Reading a nanobody interface one substitution at a time

A phenylalanine on one of the target's helices offers a broad, nonpolar ring for a binder to settle against. The target is a response regulatory domain-containing protein from Oxalobacteraceae, and the binder is a nanobody of 122 residues. Every structure and binding effect described here is inferred by computation, and none has been observed in an experiment.

Target sequence: MPTILIAEDNLDAMESLTEVLRTEGYAVLAAQDGQVAIEIAKVFKPDVVLTDIDMPNLDGLSLCFQIKANADLANIPVVLLSGRLPIYQPEGVFDVIQKPMLIEEVLSSVRAAVRHSKTSRMESEICTS

Starting nanobody: QVQLQESGGGLVQAGGSLRLSCAKSGRPFSNYYMGWFRQAPGKEREFVAAIVWDDGLTNYADSVKGRFTILRDKGMNTAYLQMNSLEPEDTAVYYCAALDMSVSSYSESSFWGQGTQVTVSS

Modelled complex:
Amino acid sequence: MPTILIAEDNLDAMESLTEVLRTEGYAVLAAQDGQVAIEIAKVFKPDVVLTDIDMPNLDGLSLCFQIKANADLANIPVVLLSGRLPIYQPEGVFDVIQKPMLIEEVLSSVRAAVRHSKTSRMESEICTS
Amino acid sequence: QVQLQESGGGLVQAGGSLRLSCAKSGRPFSNYYMGWFRQAPGKEREFVAAIVWDDGLTNYADSVKGRFTILRDKGMNTAYLQMNSLEPEDTAVYYCAALDMSVSSYSESSFWGQGTQVTVSS
Repeated sequence: MPTILIAEDNLDAMESLTEVLRTEGYAVLAAQDGQVAIEIAKVFKPDVVLTDIDMPNLDGLSLCFQIKANADLANIPVVLLSGRLPIYQPEGVFDVIQKPMLIEEVLSSVRAAVRHSKTSRMESEICTS
Repeated sequence: QVQLQESGGGLVQAGGSLRLSCAKSGRPFSNYYMGWFRQAPGKEREFVAAIVWDDGLTNYADSVKGRFTILRDKGMNTAYLQMNSLEPEDTAVYYCAALDMSVSSYSESSFWGQGTQVTVSS
């Protein structure tokens, strides 16, 4: 069962995203800031990180950078949620979803990220075995 | 006011088994995990196993997969680490940890037990 880590400091948004993703059959881990999120990622190694840009202690861009800089986590695709326009896709980010979000935008992006994560892990396992 | 009460450590011969316990008391958490980390002399603290309290999602360090099992008893607010097929390399101080995933401050999110010694003789 694919595991999605949500990093979001707005509790209503977090609850809505969690419910949507769990209804699709994903396991969901949730954090309210980037420092908690990175610690969860180190312990549970989720298949996808879905993060808001603006968070306390460690923002979503810094979270993405730390994930990509960590060899054990670097293959995990990071999807950003942005409330700012215009948005470019930063290096290392799998996808950017513009707020206000549609449920279908979230689900489409997460499905693509999960497929990418499975492909990357399968290639890695072949190389090391 | 969060307390983690650890128990179950000790001395055991290689191939043996031990079961660690960690009871959480104090402030209730709505979304959290519990787990164990360990620290051998002269080494950094390393992850061993964790369990998400509500849904039971687990993860293990590669070095312990297949030998250790993390379990929870929600009624007792207690996590257990069943350690089988112990090896001398498992010798360490084992620390219970809890992480409150529902707080917005990292300094208020993590809590640690005092540690319990596990010694595996060859």

Residues are numbered sequentially along each chain, without an antibody numbering scheme. That phenylalanine is the target's F44, in a helical stretch with Q35, V36, E39, I40 and V43. In the starting model, the binder's Y33, A50, V52, L57 and N59 gather around it, and framework residue F47 rests against the target's V43. From CDR3, M101 meets the target's I40, and Y106 lies along its Q35, V36 and E39. Each trial makes one substitution in the binder and is compared with the best design so far.

Is S110F a gain-of-affinity substitution? Prediction: no, it reduces affinity sharply. The binder's S110, in CDR3, makes no lasting contact with the target, yet with phenylalanine there the complex cannot be modelled with confidence. The contacts do not explain this, though a bulky ring might disturb the shape of the loop.

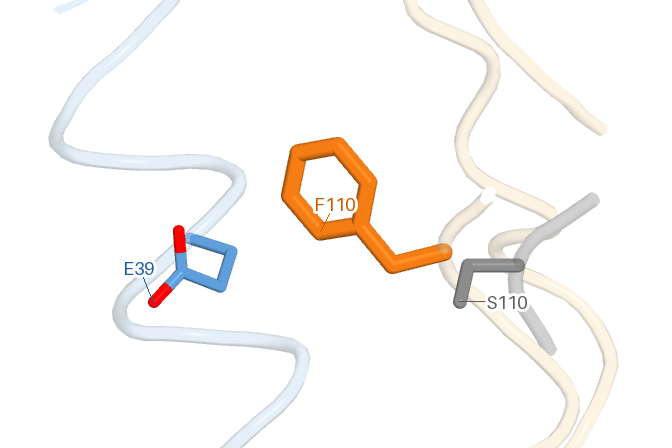
S110F near the target's E39, with the old side chain in gray, the new one in orange and target residues in blue. Each close-up shows one of several predicted models, with close polar atoms joined by dashes; a bond that most other predictions lack is treated as absent in the text.

Is complex formation with the target favoured or disfavoured by Y33L? Prediction: strongly disfavoured. The binder's Y33, in CDR1, rests against the target's V43 and F44, whereas the leucine variant finds no reliable placement. Leucine is hydrophobic, but it is shorter and branched, so the broad, flat face of the ring may be what this spot needs.

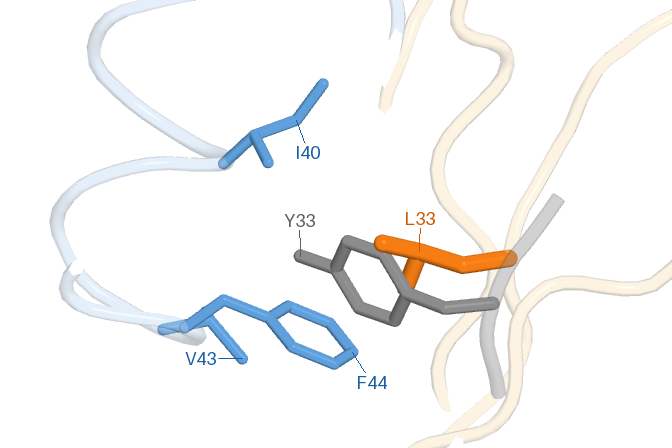
Y33L beside the target's I40, V43 and F44.

Does Y33D make this binder a better binder? Prediction: no, a much worse one. Aspartate replaces the same ring with a short, charged group, and again no dependable complex emerges. A carboxylate is costly to strip of water beside the target's V43 and F44. Since leucine also fares badly, though, losing the ring is the likelier common cause.

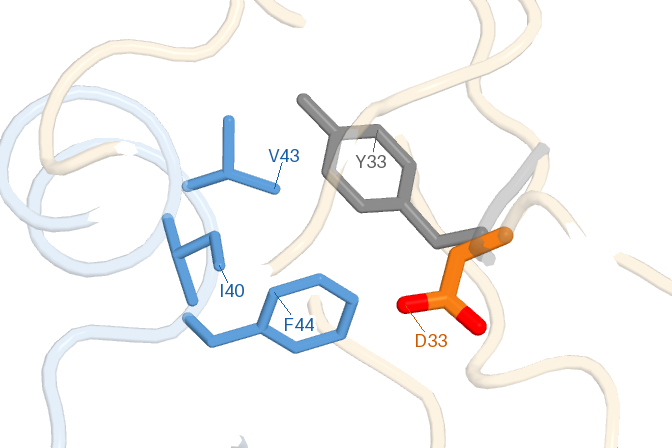
Y33D, with the variant laid onto the earlier design's pose, beside the target's I40, V43 and F44.

Is binding to the target lower or higher after T58M? Prediction: neither; essentially the same. The binder's T58, in CDR2, only grazes the target's F44, and methionine does no more. Extra hydrophobic length seems to earn nothing where it adds no real contact, and threonine stays.

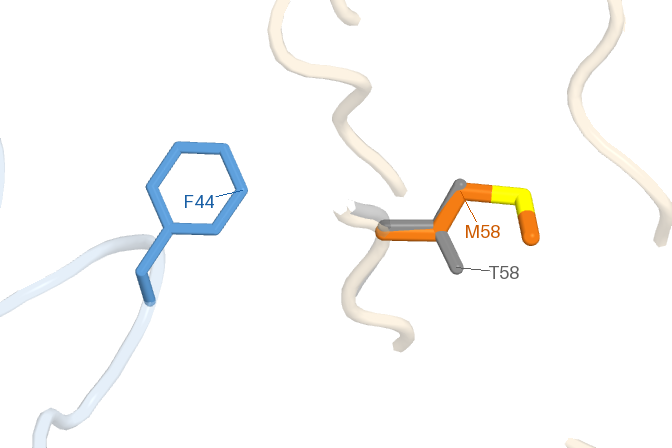
T58M near the target's F44.

How does binding shift, if at all, with the A50S variant? Prediction: it shifts far downward. The binder's A50, in CDR2, sets its methyl group against the target's F44, and with serine the binding arrangement becomes uncertain. Serine adds just one oxygen, but a hydroxyl in a snug, nonpolar space may lose its water without finding a hydrogen-bond partner.

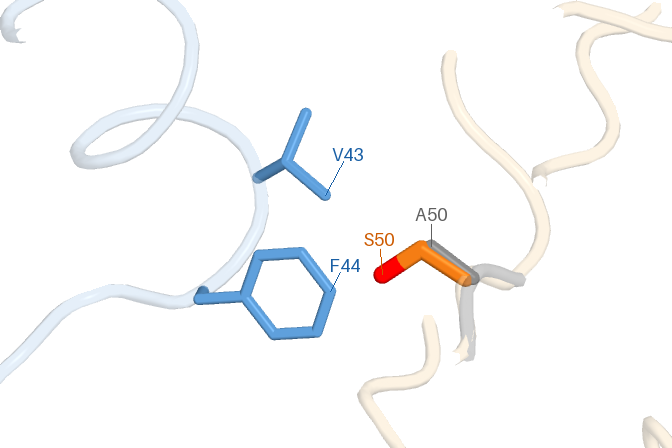
A50S, with the variant laid onto the earlier design's pose, beside the target's V43 and F44.

Is L99F a gain-of-affinity substitution? Prediction: yes, affinity improves. The binder's L99, in CDR3, only brushes the target's V36, E39 and I40, while phenylalanine sits firmly against them. The larger ring plausibly fills a gap along the helix, where even glutamate offers nonpolar carbons in its stem. The best design so far now carries F99.

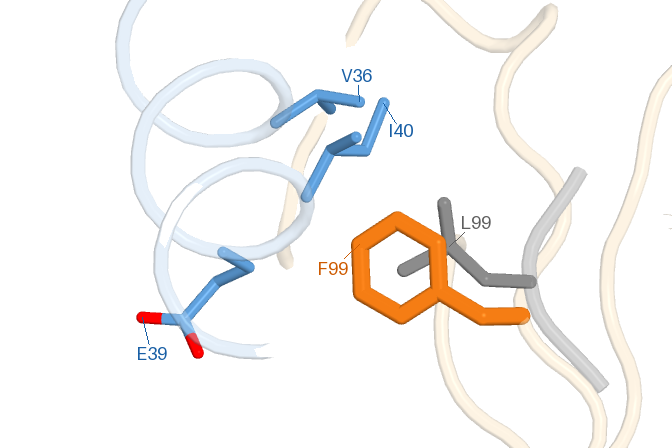
L99F beside the target's V36, E39 and I40.

Is complex formation favoured or disfavoured by L57K? Prediction: heavily disfavoured. The binder's L57, in CDR2, leans on L29 in a strand of the target, and the lysine variant has no convincing position on the target. Lysine probably makes a poor replacement because it trades a compact, greasy contact for a flexible chain with a charged tip.

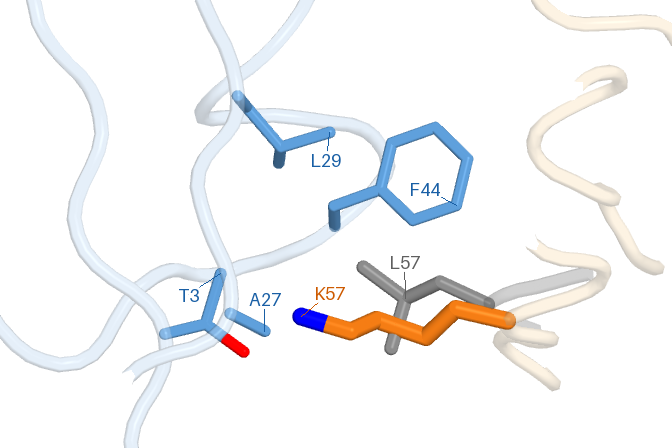
L57K, with the variant laid onto the earlier design's pose, near the target's T3, A27, L29 and F44.

Does N59S make this a better binder? Prediction: no, a worse one. The binder's N59, in CDR2, hydrogen-bonds to the backbone of the target's V43 and lies against F44. Serine keeps both interactions, so the contacts alone do not account for the decline. The shorter side chain may simply make them with less suitable geometry.

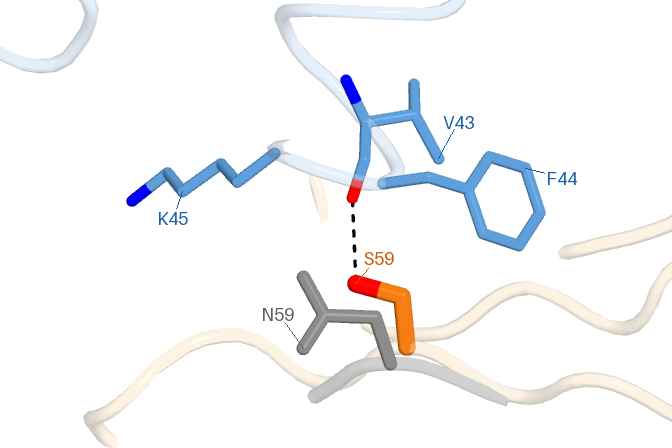
N59S beside the target's V43, F44 and K45.

Is binding lower or higher after Y106S? Prediction: higher. The binder's Y106, in CDR3, lies against the target's Q35 and E39, whereas serine hydrogen-bonds to the target's N57. Its neighbours change partners too. The binder's S104 loses its backbone hydrogen bond to N57, while S105 gains backbone and side-chain hydrogen bonds to the target's D33 and settles against Q35. Removing the ring seems to let the loop fit this polar patch more closely. S106 joins F99 in the best design so far.

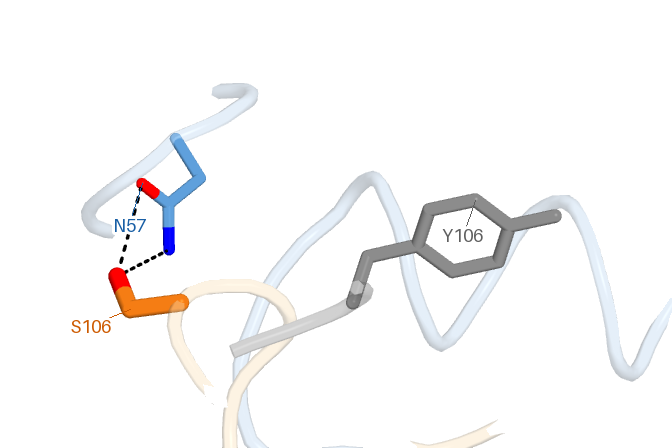
Y106S, with the old binder laid onto the new pose, near the target's N57.

What happens to binding with the V103L variant? Prediction: it does not shift appreciably. The binder's V103, in CDR3, skims the target's Q32 and V36, and leucine skims only V36. Neither engages the surface closely, which may be why the extra carbon matters so little. Valine is kept.

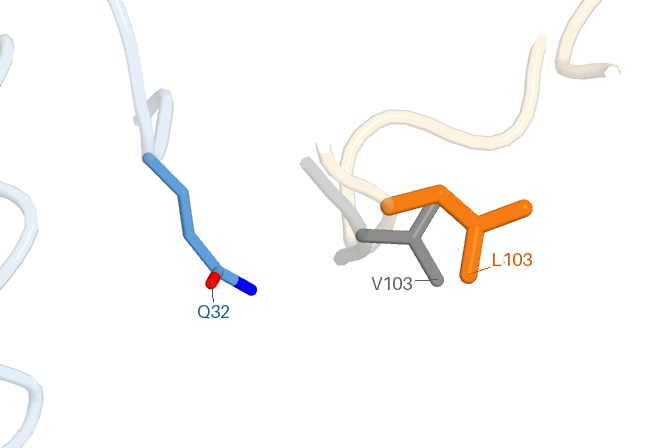
V103L near the target's Q32.

Is S102Y a gain-of-affinity substitution? Prediction: no, affinity falls steeply. The binder's S102, in CDR3, makes a backbone hydrogen bond to the target's Q32. Tyrosine loses that bond and reaches the target's L11 and M14 instead. Accommodating the ring may pull the loop out of place, at a cost the new hydrophobic contacts do not repay.

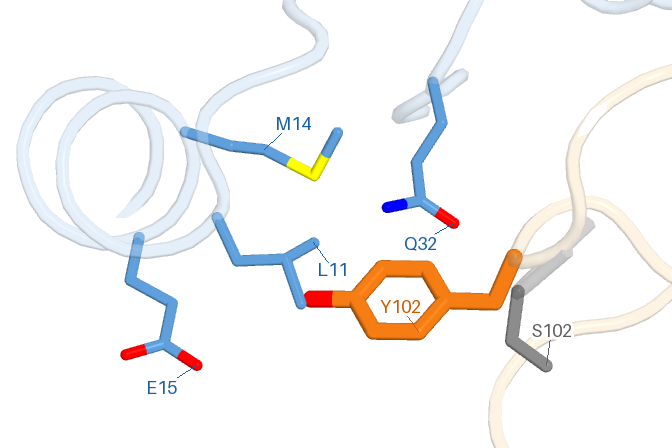
S102Y among the target's L11, M14, E15 and Q32.

Is complex formation favoured or disfavoured by N59H? Prediction: strongly disfavoured. In place of asparagine's hydrogen bond to the target's V43 backbone and its contact with F44, histidine leaves no trustworthy model of the complex. Histidine can donate a hydrogen bond, but its rigid ring may be too bulky to do so here.

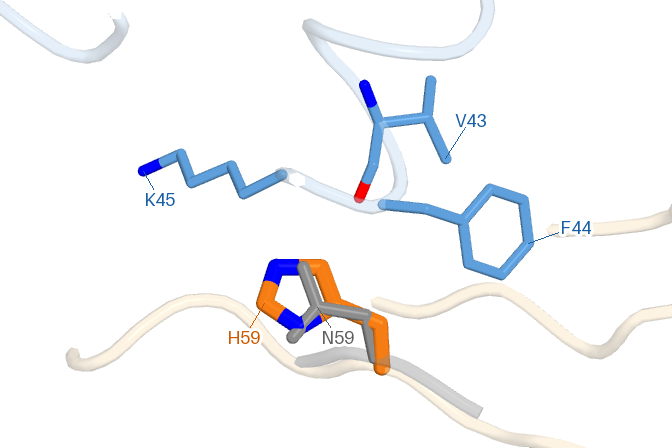
N59H, with the variant laid onto the earlier design's pose, beside the target's V43, F44 and K45.

Does S102D make this a better binder? Prediction: no, a far worse one. Aspartate preserves the backbone hydrogen bond to the target's Q32, but the binder moves on the target. Keeping that bond is evidently not enough. Together with the tyrosine result, this suggests that the position suits a small, uncharged side chain.

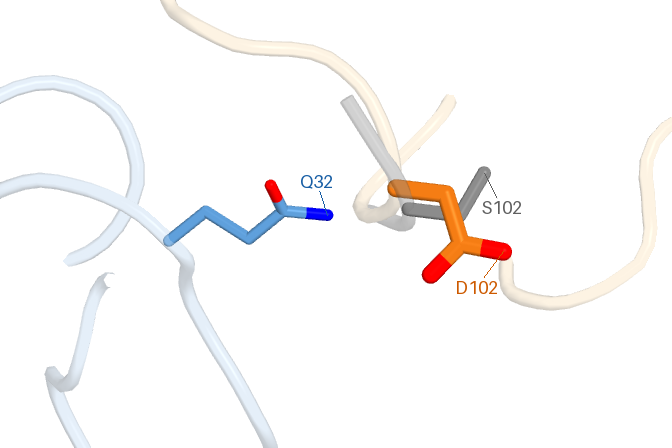
S102D beside the target's Q32.

Is binding lower or higher after D55T? Prediction: higher. The binder's D55, in CDR2, has no persistent contact with the target, and threonine makes only glancing contact with the target's R22. So light a touch hardly explains the gain. Shedding a negative charge near a target with many acidic residues could help, as could a change in the loop's shape. T55 is carried forward with F99 and S106.

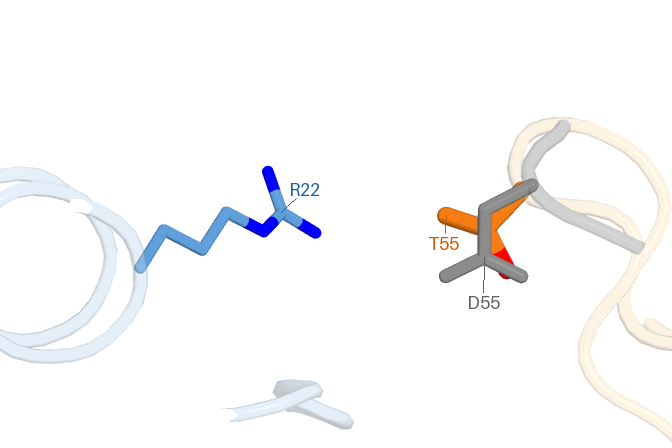
D55T near the target's R22.

Which way does binding move, if at all, with the N59M variant? Prediction: it moves far downward. Methionine's side chain cannot donate asparagine's hydrogen bond to the target's V43 backbone, and the variant has no well-defined place on the target. With serine and histidine also predicted to weaken binding, the position appears to need both a donor and the size and shape of asparagine.

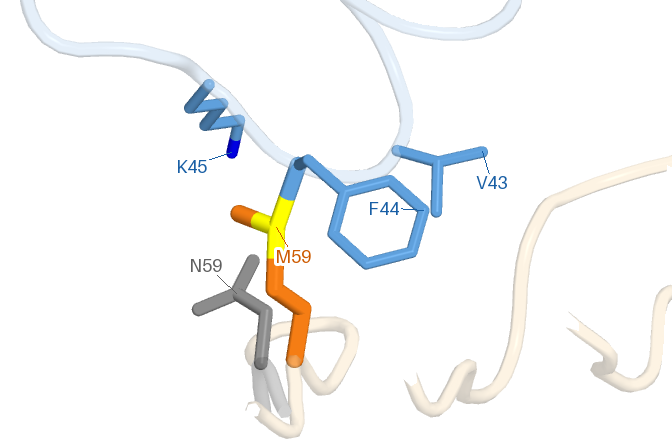
N59M, with the variant laid onto the earlier design's pose, beside the target's V43, F44 and K45.

The best design overall combines D55T, L99F and Y106S. It is predicted to bind far better than the starting nanobody, although its modelled interface is only moderately certain.

Final nanobody: QVQLQESGGGLVQAGGSLRLSCAKSGRPFSNYYMGWFRQAPGKEREFVAAIVWDTGLTNYADSVKGRFTILRDKGMNTAYLQMNSLEPEDTAVYYCAAFDMSVSSSSESSFWGQGTQVTVSS

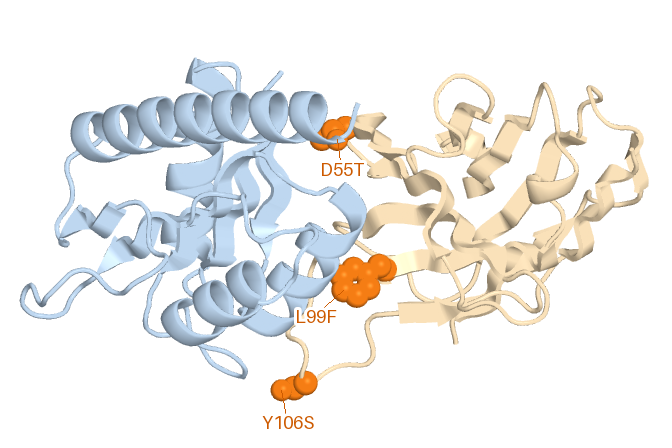
The whole final complex, with the target in pale blue, the binder in pale orange and the side chains that differ from the start as orange spheres.

What does this target want from a binder? Around its V43 and F44, the predictions favour a close, largely nonpolar fit: an aromatic ring at binder position 33, a small nonpolar side chain at 50, and asparagine at 59 to reach the V43 backbone. A hydrophobic residue at binder position 57 suits the target's L29. The binder's F47, V52 and M101 add further nonpolar contacts, though no trial tests them.

Further along the site, the predictions favour phenylalanine at binder position 99, against the target's V36 and E39, and serines where CDR3 meets the polar patch. In the final model, S102 bonds through its backbone to the target's Q32, and S105 bonds to the target's D33 and N57, an arrangement that a small residue at 106 seems to allow. At binder position 55, threonine is preferred to aspartate.

The predictions argue against charge or added polarity at the nonpolar contacts, against bulk or negative charge at binder position 102, and against a large ring at 110. Larger hydrophobic residues at 58 and 103 bring no expected benefit. Added size is favoured only where it appears to fill a gap while leaving the rest of the fit intact.